The target is the 16S rRNA (guanine(966)-N(2))-methyltransferase RsmD from Eubacteriaceae: MRIISGSARGKKLYSPKDDSIRPTTDRIKESVFNVINQRIYDSIFIDLFTGSGSIGLEALSRGAEKVFFCDKDTSSINLVKKNLNHTKLDQSKCEIINQEYNDALKTIKTKGLKADIIFLDPPYNIEGLEEIINKIFDLQLMDQQGVLILEHDINRNIDNNMIKYECIGNKKYGNTGIKIFRNKVAK

The starting design is a 64-residue minibinder: MEMSDAEIAALLSSLESEETRLRHRLRRAGSSGGSAADDDRAELERLFRIISALERRLYSNDDQ

The site on the target spans helical residues including V35, Q38 and R39, strand residues including I168 to Y173 and R182, and loop residues including Y41, D42, D116, Q145 and V185. All structures and outcomes here are computed, and none has been confirmed by experiment.

Each mutant is compared with the parent, meaning the best design so far. The starting design has no reliably predicted position on the target.

Q: Is predicted complex formation favoured or disfavoured by D62N?

A: Neither. Removing this negative charge from the binder's C-terminal loop leaves the docking uncertain, and the parent stays.

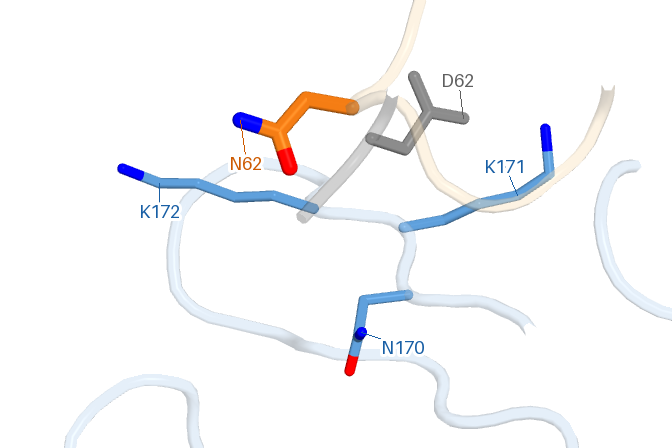
D62N near target N170, K171 and K172, with the old side chain gray, the new one orange and target residues blue. The close-ups each come from a single predicted structure, whose polar contacts are dashed; a bond that most other predictions lack is treated as absent in the text.

Q: Comment on whether R49E favours or disfavours modelled binding.

A: It does neither. Reversing this charge in binder helix 2 yields no dependable complex, and the substitution is dropped.

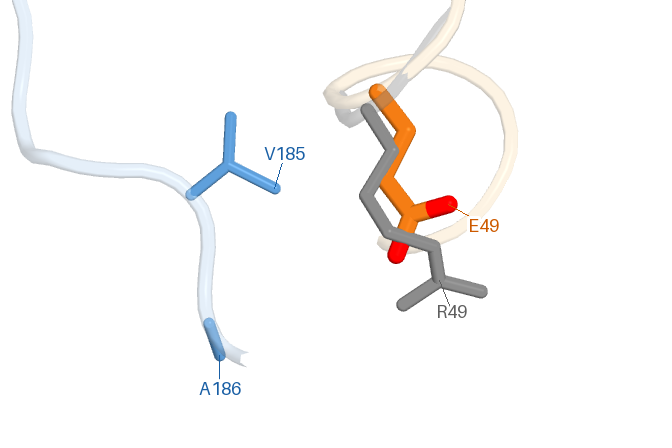
R49E with target V185 and A186.

Q: Any predicted binding penalty from D63N?

A: None, and no bonus either. Another acid in the binder's tail becomes an amide, but placement remains unresolved and the parent stands.

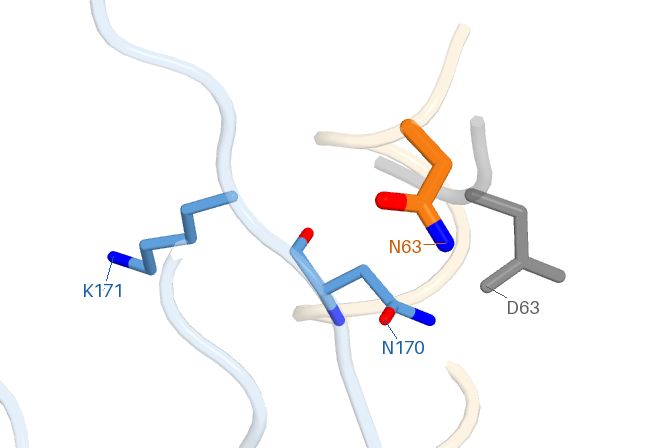
D63N with target N170 and K171.

Q: Does E16Q/E19D/E55K do anything to predicted binding?

A: Yes, it weakens it. Binder helix 1 has one acid neutralized and another shortened, while helix 2 has a charge reversed. Neither design docks reliably, so contacts cannot explain the decline, and no single substitution can be blamed. All are discarded.

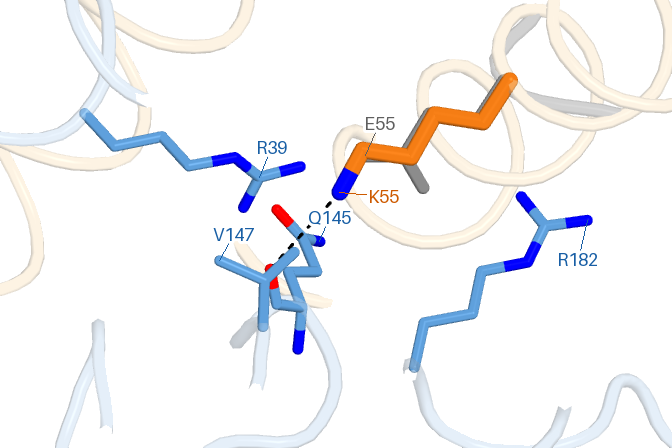
E55K with target R39, Q145, V147 and R182, the old binder overlaid on the new pose.

Q: Is modelled complex formation favoured or disfavoured by H24R?

A: Neither. A longer, positively charged side chain in binder helix 1 does not settle the docking, so the parent is unchanged.

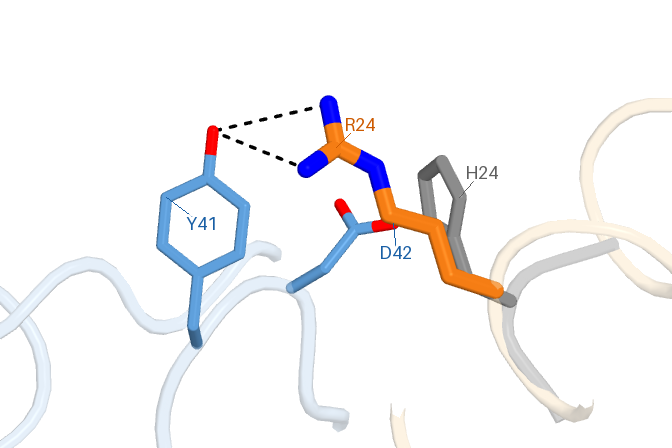
H24R with target Y41 and D42.

Q: Comment on whether R23A/R56K/S60N favours or disfavours predicted binding.

A: It favours binding, and a defined complex emerges. In binder helix 2, K56 lies against target E166 and I168 and forms a salt bridge with E166, a pairing that suits lysine's long stem and charged tip. Binder A23 in helix 1 grazes target Q145, and N60 in the tail brushes target N170. The substitutions arrive together, so none earns individual credit. This mutant becomes the parent.

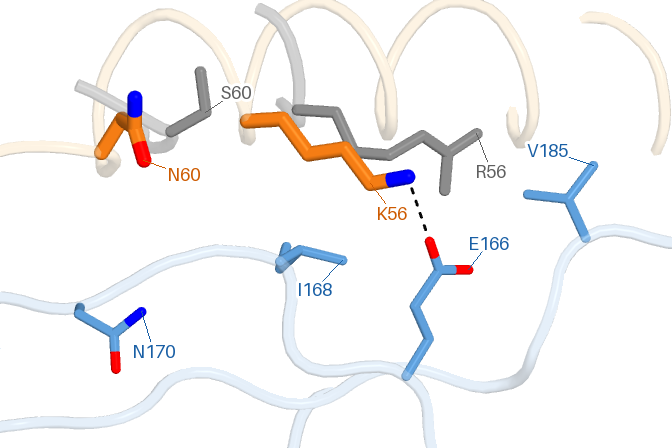
R56K and S60N with target E166, I168, N170 and V185.

Q: Any modelled binding penalty from L44F?

A: Yes, a large one. L44 in binder helix 2 rests against target Q145, whereas with phenylalanine the complex is no longer reliably predicted. The rigid ring may be too bulky for a space that leucine fits. L44 stays.

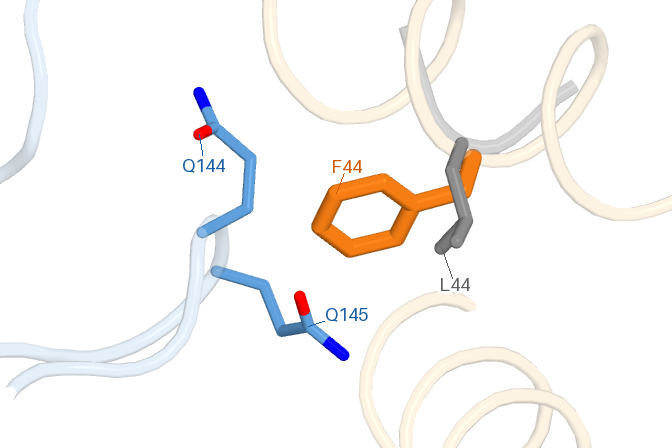
L44F with target Q144 and Q145.

Q: Does F48A/D63L/Q64W do anything to predicted binding?

A: Yes, it weakens it greatly, and the docking becomes uncertain. F48 in binder helix 2 lies across target Q145, R182, N183 and V185, while binder D63 and Q64 make no consistent contact. Losing the ring is a plausible cause, although the newly hydrophobic tail may contribute. The mutant is set aside.

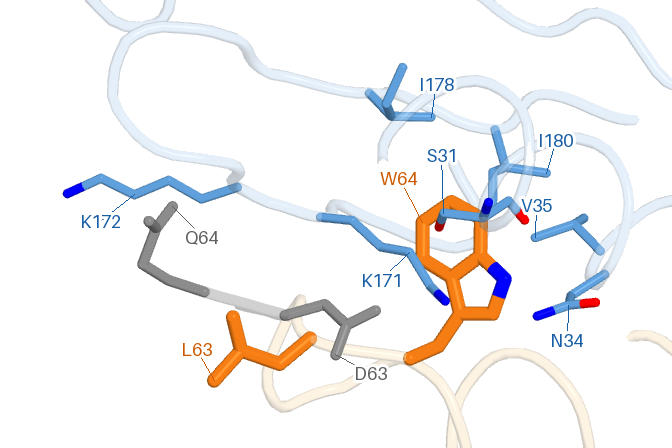
Q64W and D63L, overlaid on the parent's pose, with target S31, N34, V35, K171, K172, I178 and I180.

Q: Is predicted complex formation favoured or disfavoured by E19R?

A: Disfavoured. E19 in binder helix 1 forms salt bridges with target R39 and R182 and leans on target Q145. With arginine there is no dependable placement, probably because attraction to those positive residues turns into repulsion. E19 is retained.

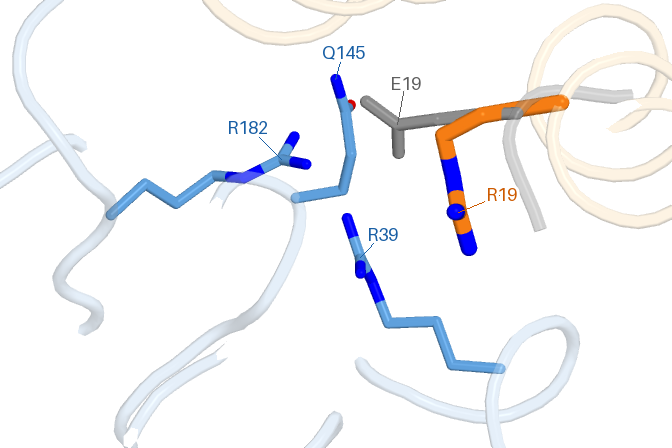
E19R with target R39, Q145 and R182.

Q: Comment on whether F48G favours or disfavours modelled binding.

A: It disfavours binding, and the defined complex is lost. Here binder position 48 changes alone. Glycine, like alanine, probably cannot replace the ring's broad contact with target Q145, R182, N183 and V185, and it may also loosen the helix. F48 stays.

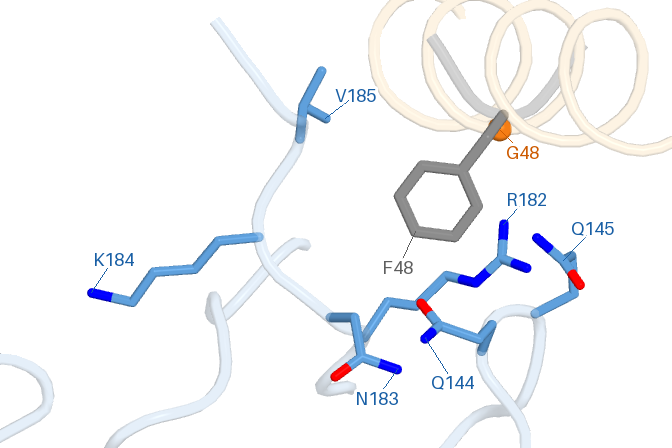
F48G, overlaid on the parent's pose, with target Q144, Q145, R182, N183, K184 and V185.

Q: Any predicted binding penalty from H24R in the current parent?

A: None; it's a bonus. Binder H24 only packs against target D42. R24 keeps that contact, adds packing with target S43 and D116, forms a salt bridge with D116, and hydrogen-bonds to the target backbone at R39, Y41 and D42. Arginine's reach and its fan of hydrogen-bond donors suit this acidic patch. The same substitution was neutral earlier, perhaps because it needs an already docked binder. It is carried forward.

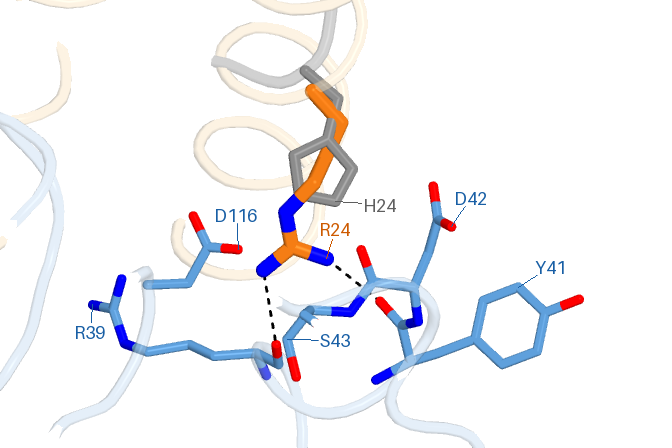
H24R with target R39, Y41, D42, S43 and D116.

Q: Does R27Y do anything to modelled binding?

A: Yes, it weakens it sharply. R27 in binder helix 1 touches target I44 and forms a salt bridge with target D116. Uncharged tyrosine cannot make that bridge, which may be why the mutant has no settled position. The parent is kept.

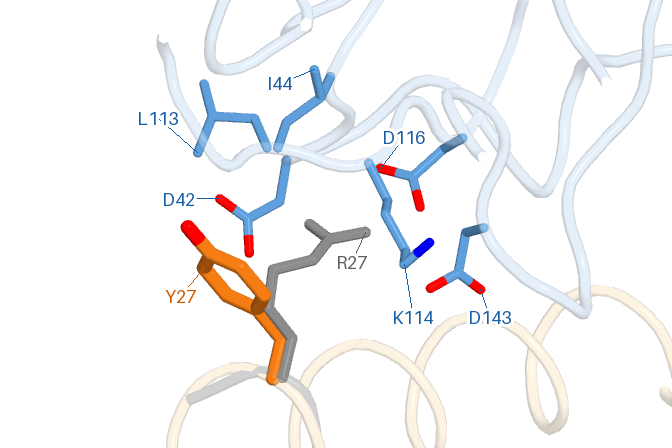
R27Y, overlaid on the parent's pose, with target D42, I44, L113, K114, D116 and D143.

Q: Is predicted complex formation favoured or disfavoured by S52V?

A: Favoured. S52 in binder helix 2 only skims target V185, whereas valine packs against it, and this pairing of nonpolar surfaces likely explains the gain. Elsewhere, binder N60 acquires a hydrogen bond to the backbone of target I168, and binder R49 loses its bond to the backbone of target A186. This mutant is the new parent.

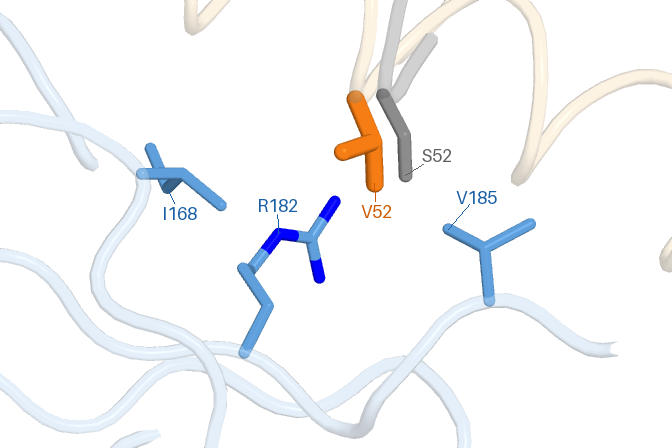
S52V with target I168, R182 and V185.

Q: Comment on whether R24Y favours or disfavours predicted binding.

A: It strongly disfavours binding, leaving no reliable complex. Binder R24 supplies a salt bridge to target D116 and hydrogen bonds to the backbone of target R39, Y41 and D42. Tyrosine, like the original histidine, presumably lacks the charge and arrangement of donors this network needs. R24 remains.

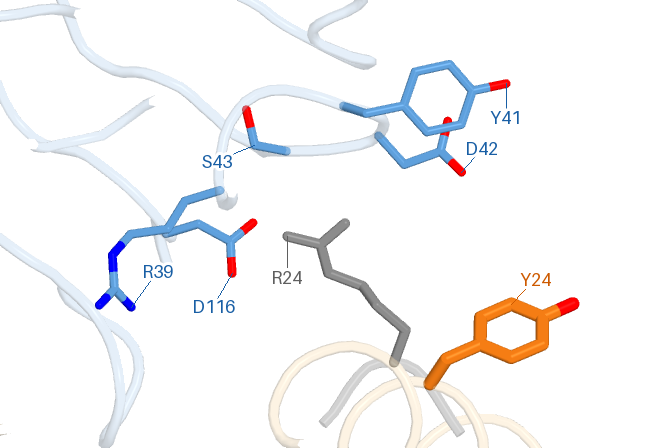
R24Y with target R39, Y41, D42, S43 and D116.

Q: Any modelled binding penalty from R27K?

A: Yes, a penalty. Lysine preserves the salt bridge from binder position 27 to target D116, and binder N60 even gains a hydrogen bond to target N170, so the contacts do not explain the decline. Together with the tyrosine result, this suggests that arginine's shape matters as well as its charge. The binder keeps R27.

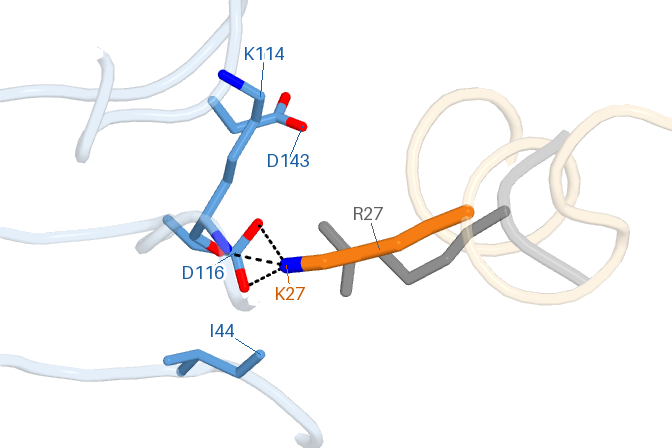
R27K with target I44, K114, D116 and D143.

Q: Does E16Q on its own do anything to predicted binding?

A: Yes, it strengthens it. E16 in binder helix 1 lies against target Q38 and R39 and forms a salt bridge with R39, while Q16 retains only the Q38 contact. Binder S13 and R24 also lose packing with target Q38 and D42, respectively. In the binder's tail, however, Y59 now meets target I168, and N60 hydrogen-bonds to the backbone and side chain of target N170. A small shift in seating may outweigh the lost bridge. The substitution is kept.

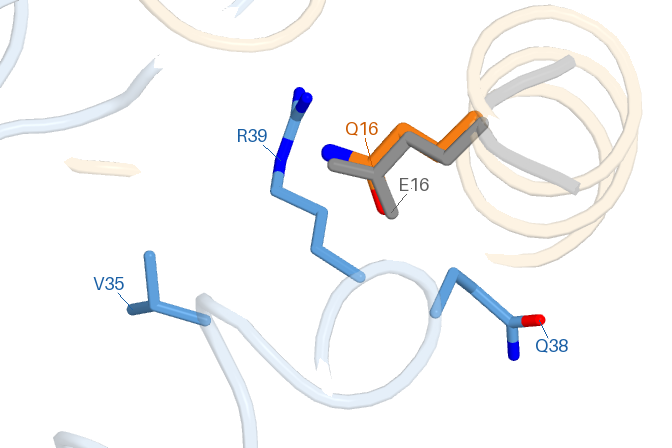
E16Q with target V35, Q38 and R39.

The best design overall carries E16Q/R23A/H24R/S52V/R56K/S60N. It docks confidently and is predicted to bind far better than the starting design.

Its sequence is: MEMSDAEIAALLSSLQSEETRLARRLRRAGSSGGSAADDDRAELERLFRIIVALEKRLYNNDDQ

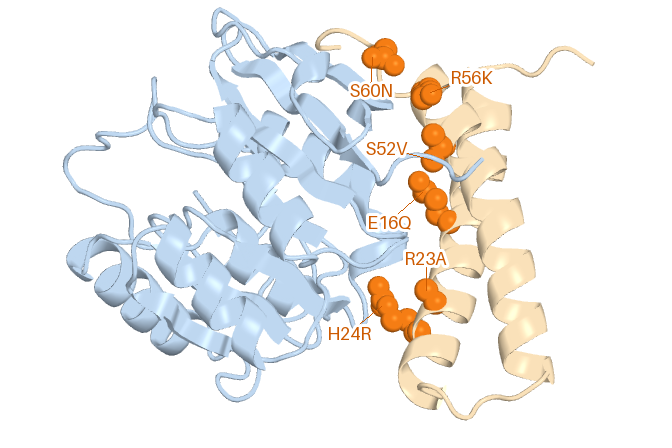
The final complex, with the target pale blue, the binder pale orange and side chains that differ from the start as orange spheres.

On binder helix 1, the predictions favour arginines at 24 and 27 facing target D116, with R24 also bonding to the target backbone at R39, Y41 and D42. They favour an acid at binder position 19, which shares target R39 and R182 with binder E55, and neutral glutamine at 16 beside target Q38.

On binder helix 2, they favour leucine at 44 against target Q145, a broad ring at 48 over target Q145, R182, N183 and V185, and valine at 52 against V185. Binder K56 pairs with target E166, although it is never tested alone.

The binder's tail follows the target's strand, with Y59 against target V35, I168, K171 and I180, and hydrogen bonds from binder residues 59 to 61 and 63. Binder D63 also forms a salt bridge with target R27. These tail contacts are modelled, but their individual worth is not established.

The binder substitutions to avoid, according to the predictions, are tyrosine at 24 or 27, lysine at 27, arginine at 19, phenylalanine at 44 and removal of the ring at 48.